# Designing an antibody Fv against a DUF2187 domain-containing protein

The target is a DUF2187 domain-containing protein from Lactobacillales.

Target sequence: MAKDFEDYLTKEEGKMFYFAFLDGKTLVGKLEKVKRYNFVVKRKDKAIHIFKSSLKYMYEVPEKE

Starting Fv, numbered sequentially along each chain: VH: EVQLVQSGAEVKKPGASVKVSCKASGYGFSKYQFHWVRQAPGQGLEWIGGIPIAIGITVYRRKFQGRVTMTADTSTSTVYMELSSLRSEDTAVYYCARHEFLENGFVWGQGTLVTVSS VL: DVQVTQSPSSLSASVGDRVTITCRSSQSLLLFNVINALSWYLHKPGKAPQLLIYEASNRASGVPDRFSGSGSGTDFTLTISSLQPEDFATYYCMQSLEFPRTFGQGTKVEIK

The two are predicted to dock like this:
Amino acid sequence: MAKDFEDYLTKEEGKMFYFAFLDGKTLVGKLEKVKRYNFVVKRKDKAIHIFKSSLKYMYEVPEKE
Amino acid sequence: EVQLVQSGAEVKKPGASVKVSCKASGYGFSKYQFHWVRQAPGQGLEWIGGIPIAIGITVYRRKFQGRVTMTADTSTSTVYMELSSLRSEDTAVYYCARHEFLENGFVWGQGTLVTVSS
Amino acid sequence: DVQVTQSPSSLSASVGDRVTITCRSSQSLLLFNVINALSWYLHKPGKAPQLLIYEASNRASGVPDRFSGSGSGTDFTLTISSLQPEDFATYYCMQSLEFPRTFGQGTKVEIK
Repeated sequence: MAKDFEDYLTKEEGKMFYFAFLDGKTLVGKLEKVKRYNFVVKRKDKAIHIFKSSLKYMYEVPEKE
Repeated sequence: EVQLVQSGAEVKKPGASVKVSCKASGYGFSKYQFHWVRQAPGQGLEWIGGIPIAIGITVYRRKFQGRVTMTADTSTSTVYMELSSLRSEDTAVYYCARHEFLENGFVWGQGTLVTVSS
Repeated sequence: DVQVTQSPSSLSASVGDRVTITCRSSQSLLLFNVINALSWYLHKPGKAPQLLIYEASNRASGVPDRFSGSGSGTDFTLTISSLQPEDFATYYCMQSLEFPRTFGQGTKVEIK
């Protein structure tokens, strides 16, 4: 059974991230869940399922209270 | 409230370079993304480029590619923009801005006037 | 590149007037059917630009209720319900869907 070998990002669940897509678009959202092939990213109470292969890069951004 | 404090006004001759600094207050500098925007006299706002500090992958507007360099010094929480081969049409107020992710918008520095004249 | 165009380029108004400024994008700014990647800024000569509205319709912290934003996709509006003396300024929209970030050409609101 294959495990999620990128689960180092599982420690980052609940944090805000900046996502840069291969098509040039960008998104800021909460990393809700790390799955094997995709992320669940939350914005405005909606879940966006993003395939990892669609991303150029991502990085953690600050949260303001 | 975050404060972005820019270096003072500069007067340069055509062909020279200018390096403008922008010091950010507060914690978390390395998690922010910074941008540079200019406004020439009588003109609107023109985005020059951006630098996400954590990854250092700069993005420049095509017209500035090859003449602009954006860098950061995390030990001083300062971002820099250097523009080379200056021309008179580069005369403008240069703003730094920080991307505020929760309010998905820019917070701006006070601006730096760069004047390019003979 | 995504282009954004404002209308009008300038207007004259009196204190108390309702002011409406439009911004039109060359392509939809509605990301994932969730987020309109458009913001509005106020700019006075000699001062830093100030964020008024983010994601088309949300007022930034500390921005008075007389400022509101509306629209989705390609057509957006900034409304000032009752113009105040401090509101005479130039207003810009900016798209943040993709790089490069691009601004509208500005709308100068002048005292009549």

All structures here come from a model, and their effects on binding are computed, not measured.

## Light-chain Ile35Leu

What does leucine do at this CDR-L1 position? The variant ranks about level with the starting design, which remains the reference. Both isomers rest against target Arg43, although light-chain Asn33 adds a backbone hydrogen bond to target Lys46.

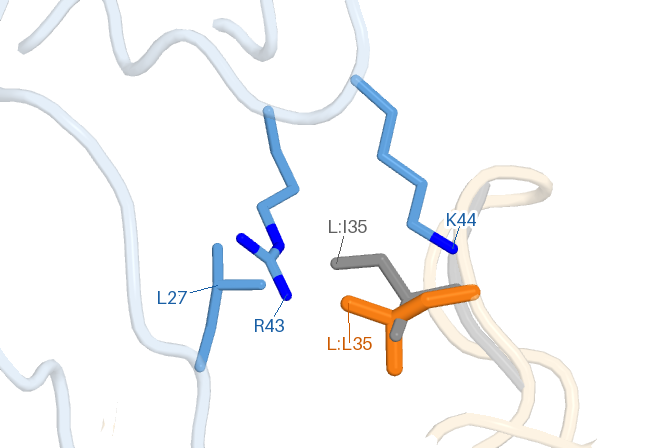
Light-chain Ile35Leu, old side chain gray and new orange, with target Leu27, Arg43 and Lys44 in blue. Only one of the repeated predictions is pictured each time, with dashes for its possible hydrogen bonds; the discussion ignores those that don't recur across predictions.

## Heavy-chain Phe101Arg and Leu102Glu, light-chain Phe99Arg

How do charges fare in place of three hydrophobic CDR3 residues? The variant ranks worse. Heavy-chain Arg101 reaches target Met16 and the Pro62 backbone but gives up phenylalanine's packing against Tyr18 and Val28. Heavy-chain Glu102 loses target Glu63, while light-chain Arg99 trades target Thr26 for hydrogen bonds to Tyr18, Gly24 and Tyr57. The new polar contacts may not repay the lost packing.

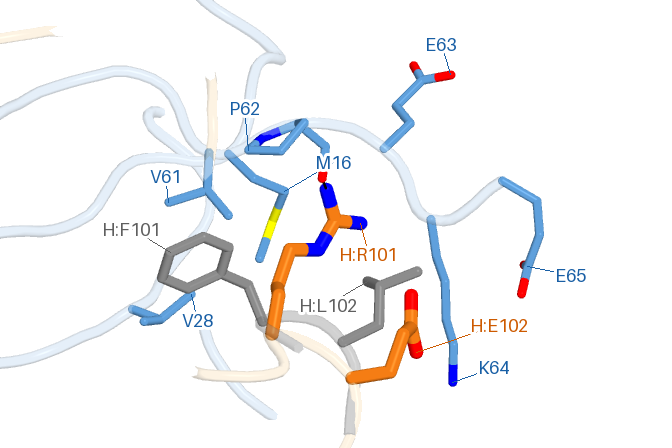
Heavy-chain Phe101Arg and Leu102Glu with target Met16, Val28 and Val61 through Glu65.

## Heavy-chain His99Phe and Phe101Tyr, light-chain Ala37His

What comes of these three aromatic replacements? They are predicted to boost binding and form the new reference. Heavy-chain Tyr101 still covers target Tyr18, Val28, Val61 and Pro62, and adds packing and a hydrogen bond with Tyr59. Heavy-chain Phe99 only grazes target Tyr18, as light-chain His37 does target Thr26. Elsewhere, the heavy chain gains hydrogen bonds to target Tyr18 and Arg43 but loses a salt bridge to Glu60. The new hydroxyl plausibly contributes, though it is not tested alone.

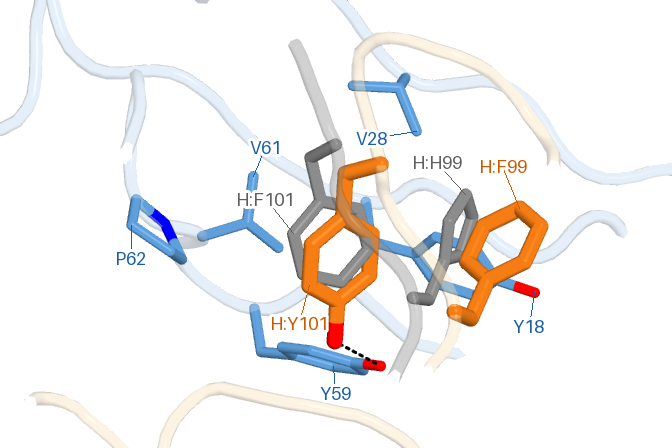
Heavy-chain Phe101Tyr and His99Phe with target Tyr18, Val28, Tyr59, Val61 and Pro62.

## Heavy-chain Ile57Leu

Does moving a methyl branch in CDR-H2 matter? The prediction hardly shifts, so the reference stays. Leucine reaches target Tyr57 where isoleucine has no lasting contact, showing that an added contact need not raise the ranking.

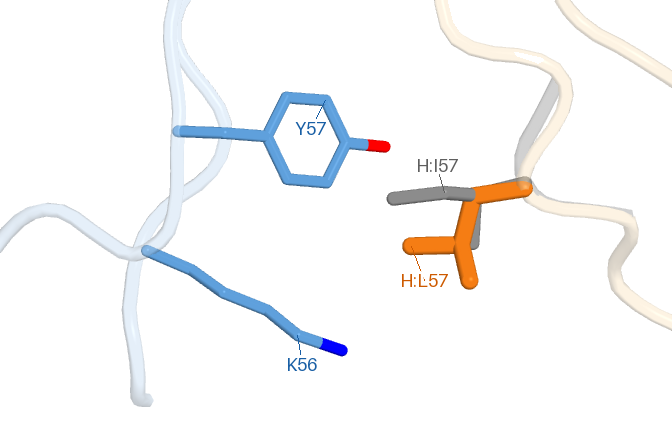
Heavy-chain Ile57Leu with target Lys56 and Tyr57.

## Light-chain Phe32Tyr

What does a hydroxyl do on this CDR-L1 ring? It is about neutral in silico and is not kept. Either ring lies against target Phe21, Leu27 and Ile48, a hydrophobic patch where the hydroxyl gains no hydrogen bond.

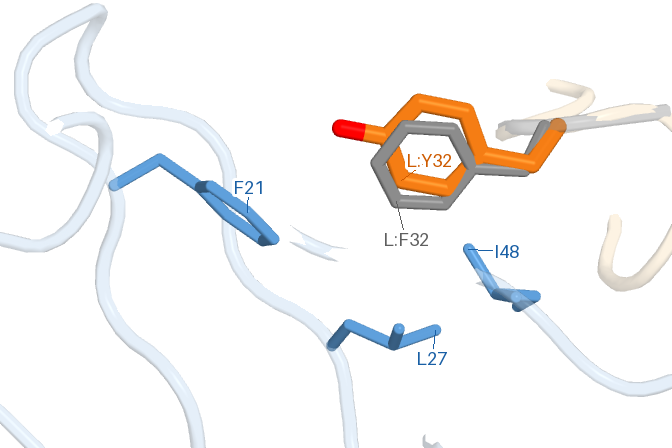
Light-chain Phe32Tyr with target Phe21, Leu27 and Ile48.

## Heavy-chain Tyr101Lys, Leu102Phe and Asn104Glu

How does CDR-H3 respond to two charges and a relocated ring? The variant comes out behind in the prediction. Heavy-chain Glu104 and Lys31 gain salt bridges to target Arg43 and Glu60, respectively, and heavy-chain Phe102 meets target Glu63 and Lys64. However, heavy-chain Lys101 loses target Tyr18, Val28 and Tyr59, which probably outweighs those gains.

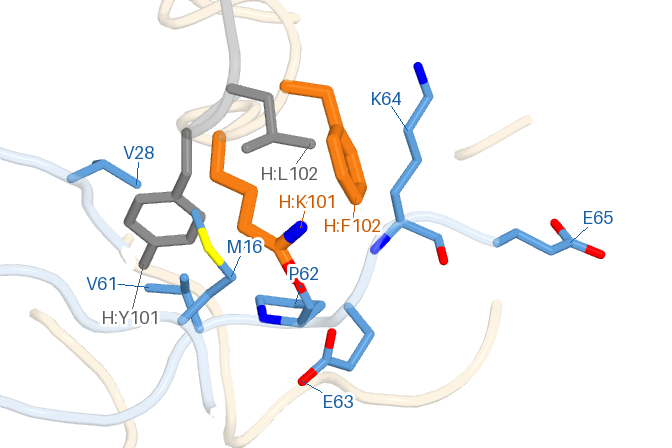
Heavy-chain Tyr101Lys and Leu102Phe with target Met16, Val28 and Val61 through Glu65.

## Heavy-chain Ala54Pro

What happens when proline replaces this CDR-H2 alanine? The variant ranks better and becomes the reference. Alanine has no stable contact in the previous reference, whereas proline sits against target Tyr59, taking over from heavy-chain Pro52. Proline's ring suits aromatic faces and may also steady the loop.

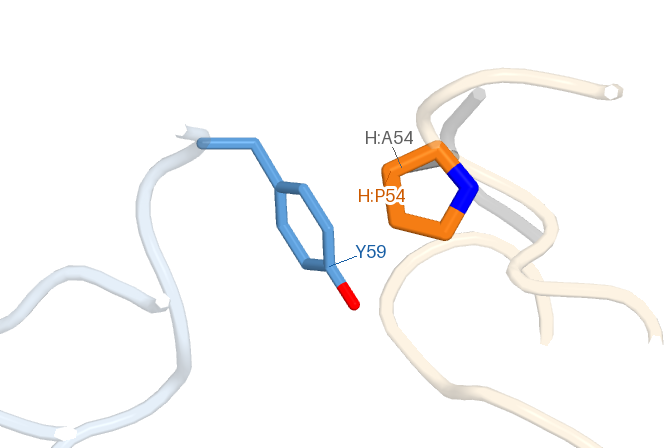
Heavy-chain Ala54Pro with target Tyr59.

## Heavy-chain Pro52Leu and Phe106Leu, light-chain Asn33Asp

Where do two leucines and an aspartate leave the design? It outperforms the reference in silico, and all three replacements are carried forward. Heavy-chain Leu52 turns proline's glancing contact into packing against target Tyr57, joined by heavy-chain Ile57. Light-chain Asp33 exchanges a backbone hydrogen bond to target Lys46 for a salt bridge. Heavy-chain position 106 stays off the interface. Fuller coverage of target Tyr57 and charge pairing could both contribute.

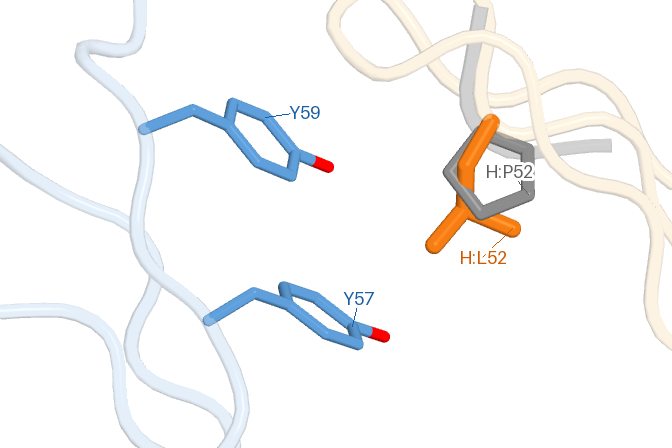
Heavy-chain Pro52Leu with target Tyr57 and Tyr59.

## Heavy-chain Ile57Leu and Tyr101Phe, light-chain Arg101Tyr

What if both CDR3 loops change alongside CDR-H2? This combination is expected to hurt. Heavy-chain Leu57 and Phe101 preserve their packing, but the latter cannot hydrogen-bond to target Tyr59. Light-chain Tyr101 merely brushes target Tyr18, to which arginine hydrogen-bonds. Losing these polar contacts together is a likely cause.

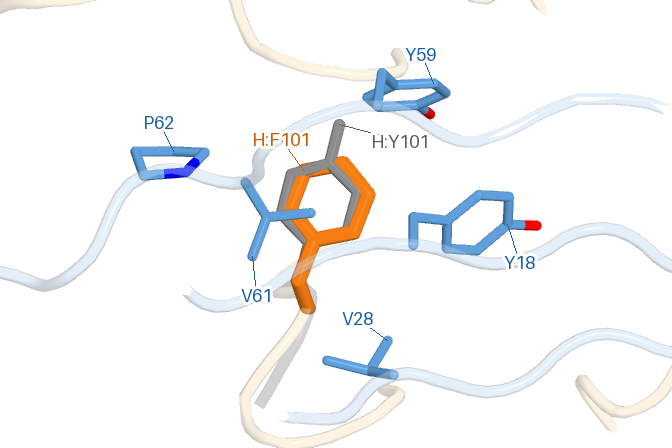
Heavy-chain Tyr101Phe with target Tyr18, Val28, Tyr59, Val61 and Pro62.

## Heavy-chain Ile53Leu, Ile57Leu and Thr58Pro

How do three replacements within CDR-H2 compare? They rank about even with the reference, which stands. Heavy-chain positions 53 and 58 make no persistent target contact before or after, and the looser fit of heavy-chain Leu57 against target Tyr57 appears tolerated.

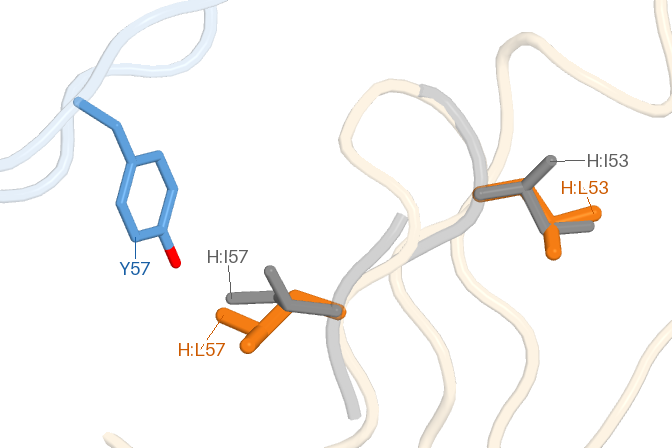
Heavy-chain Ile57Leu and Ile53Leu with target Tyr57.

## Heavy-chain Leu102Met and Glu103Ser, light-chain Asp33Asn

What follows from adding methionine and removing two acids? Predicted binding is essentially unchanged, and nothing is adopted. Heavy-chain Met102 shifts its packing from target Glu63 to Met16, and the heavy chain picks up target Glu65, while heavy-chain position 103 remains unengaged. Light-chain Asn33 returns to a backbone hydrogen bond with target Lys46, suggesting that the salt bridge is dispensable or its loss offset.

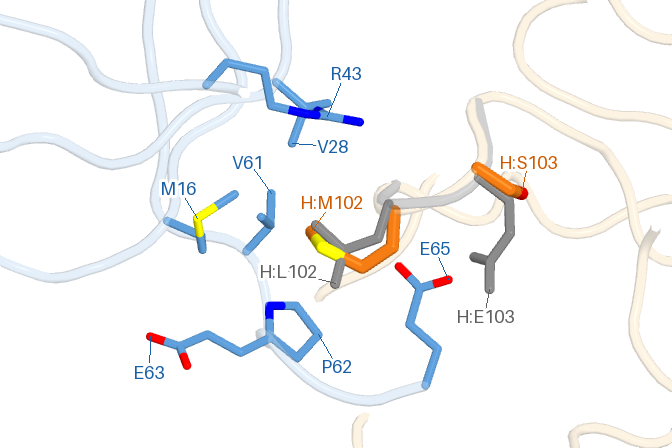
Heavy-chain Leu102Met and Glu103Ser with target Met16, Arg43, Glu63 and Glu65.

## Heavy-chain Tyr32Thr and Leu52Ile, light-chain Glu55Arg

What does a charge reversal do alongside two uncharged replacements? The set is predicted to diminish binding. Light-chain Glu55 forms salt bridges with target Arg43 and Lys44; arginine loses both and probably repels Arg43. Heavy-chain Thr32 also lets go of target Pro62, and heavy-chain Ile52 moves from target Tyr57 to Tyr59, so the cost may be shared.

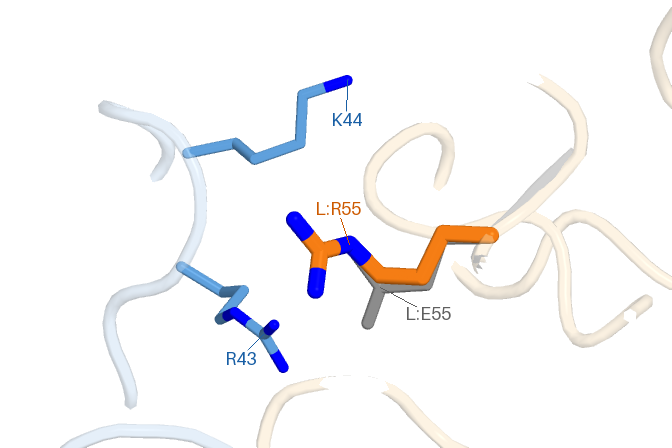
Light-chain Glu55Arg with target Arg43 and Lys44.

## Heavy-chain Glu103Ser, light-chain Ile35Val and Arg101Tyr

How do two smaller side chains and a tyrosine fare? The variant roughly ties with the reference and is set aside. Heavy-chain Ser103 stays out of contact, light-chain Val35 keeps target Arg43 but not Lys44, and light-chain Tyr101 again forfeits the hydrogen bond to target Tyr18. New heavy-chain packing against target Tyr18 and Glu65 may compensate, so light-chain Arg101 does not look essential.

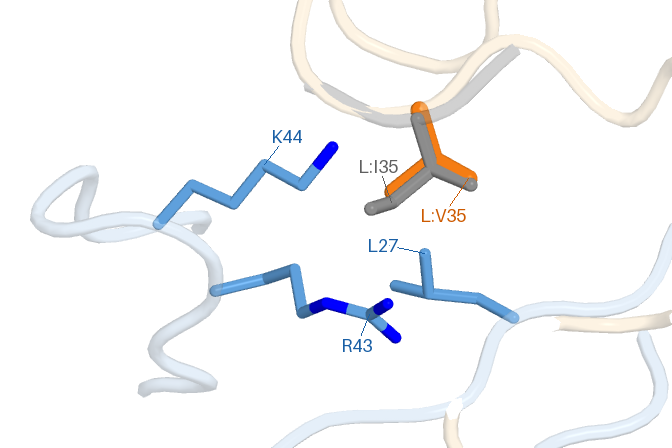
Light-chain Ile35Val with target Leu27, Arg43 and Lys44.

## Heavy-chain Glu103Tyr and Asn104Leu, light-chain Phe32Met

What about a less polar CDR-H3 with methionine in CDR-L1? The variant ranks far worse. Light-chain Met32 retains target Phe21 and Ile48 but loses Leu27 and the backbone hydrogen bond to Lys46. Neither heavy-chain position engages the target before or after, yet nearby heavy-chain Tyr101 loses target Tyr18 and Tyr59. A reshaped CDR-H3 may therefore compound the loss of the light-chain ring.

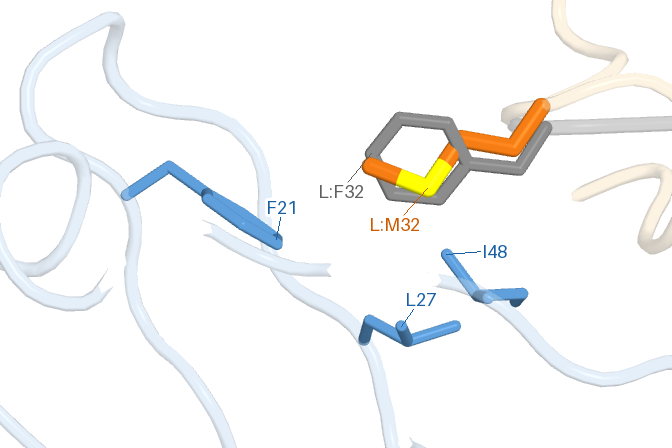
Light-chain Phe32Met with target Phe21, Leu27 and Ile48.

## Heavy-chain Leu52Tyr, Ile55Pro and Tyr101Val

What results when CDR-H2 gains rings and CDR-H3 loses one? The variant underperforms by a wide margin in silico. Heavy-chain Val101 no longer reaches target Tyr59 or Pro62, and heavy-chain Pro55 abandons target Tyr57 and Tyr59. Heavy-chain Tyr52 leaves target Tyr57 for Tyr59 and the Glu60 backbone, while heavy-chain Pro54 loses its contact. Despite some new contacts, disturbed packing around the target's tyrosines is a likely explanation.

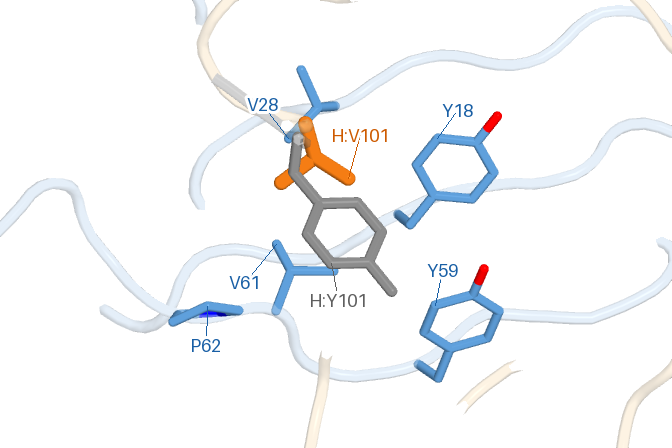
Heavy-chain Tyr101Val with target Tyr18, Val28, Tyr59, Val61 and Pro62.

## Heavy-chain Leu102Asp

How does an acid compare with this CDR-H3 leucine? The two rank about the same, and leucine stays. Aspartate touches target Lys64 instead of Glu63 and drops the backbone hydrogen bond to Arg43. This position seems permissive about side-chain chemistry.

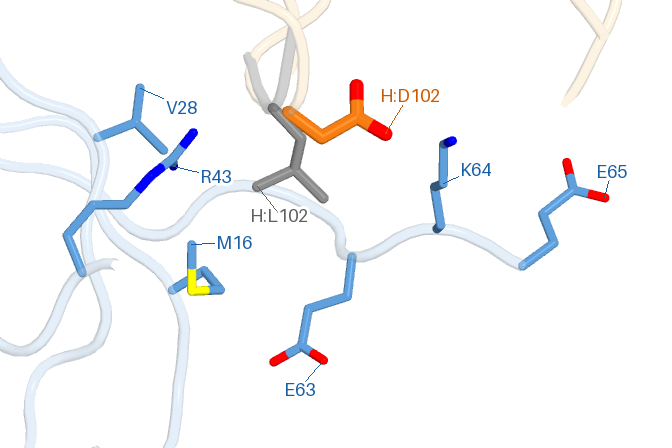
Heavy-chain Leu102Asp with target Arg43, Glu63, Lys64 and Glu65.

## Heavy-chain Tyr101Ile, light-chain Leu31Lys and Leu97Arg

What do an isoleucine and two positive charges bring? The variant falls far behind in the prediction. The model cannot place it reliably, so its contacts are unknown. In the reference, both light-chain leucines lie against target Lys25, where positive charges could be repelled, and isoleucine lacks the ring and hydroxyl of heavy-chain Tyr101.

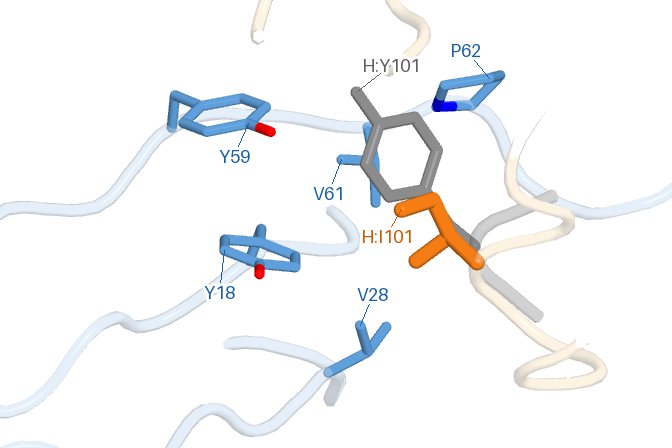
Heavy-chain Tyr101Ile with target Tyr18, Val28, Tyr59, Val61 and Pro62.

## The final design

The best design overall carries heavy-chain Pro52Leu, Ala54Pro, His99Phe, Phe101Tyr and Phe106Leu, with light-chain Asn33Asp and Ala37His. It ranks far better than the start, and its interface is modelled with confidence.

Final sequence: VH: EVQLVQSGAEVKKPGASVKVSCKASGYGFSKYQFHWVRQAPGQGLEWIGGILIPIGITVYRRKFQGRVTMTADTSTSTVYMELSSLRSEDTAVYYCARFEYLENGLVWGQGTLVTVSS VL: DVQVTQSPSSLSASVGDRVTITCRSSQSLLLFDVINHLSWYLHKPGKAPQLLIYEASNRASGVPDRFSGSGSGTDFTLTISSLQPEDFATYYCMQSLEFPRTFGQGTKVEIK

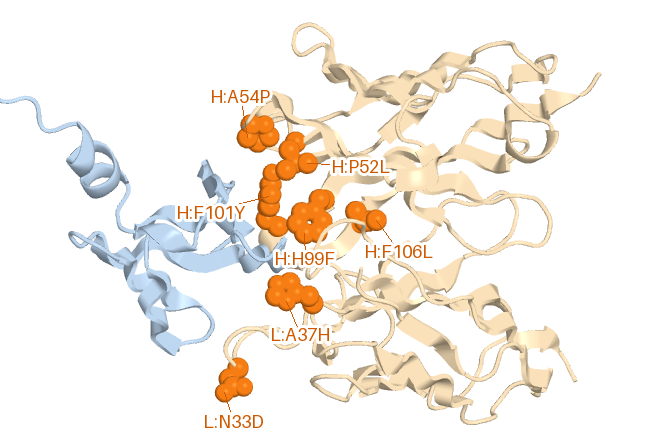
The final complex, with the target pale blue, the binder pale orange and side chains that differ from the start as orange spheres.

## What this target wants from a binder

The predictions favor tyrosine at heavy-chain position 101, spanning target Tyr18, Val28, Val61 and Pro62 and hydrogen-bonding to Tyr59. Every variant that removes it ranks lower, though always alongside other replacements. They also favor nonpolar cover for target Tyr57 and Tyr59 from heavy-chain Leu52, Pro54, Ile55 and Ile57, with Ala54Pro the only replacement shown to rank better on its own.

On the light chain, the preferred pattern is phenylalanine or tyrosine at position 32 against target Phe21, Leu27 and Ile48. Light-chain Leu31 and Leu97 flank target Lys25, and acidic light-chain Glu55 pairs with target Arg43 and Lys44. Heavy-chain position 102 tolerates varied chemistry, while light-chain positions 33 and 35 accept conservative replacements.

The predictions argue against charged or smaller aliphatic residues at heavy-chain position 101, and against positive charges facing target Lys25 or Arg43. They also suggest caution with proline at heavy-chain position 55, methionine at light-chain position 32 and bulky hydrophobic residues at heavy-chain positions 103 and 104. All these warnings rest on combined replacements, so each one's share remains uncertain.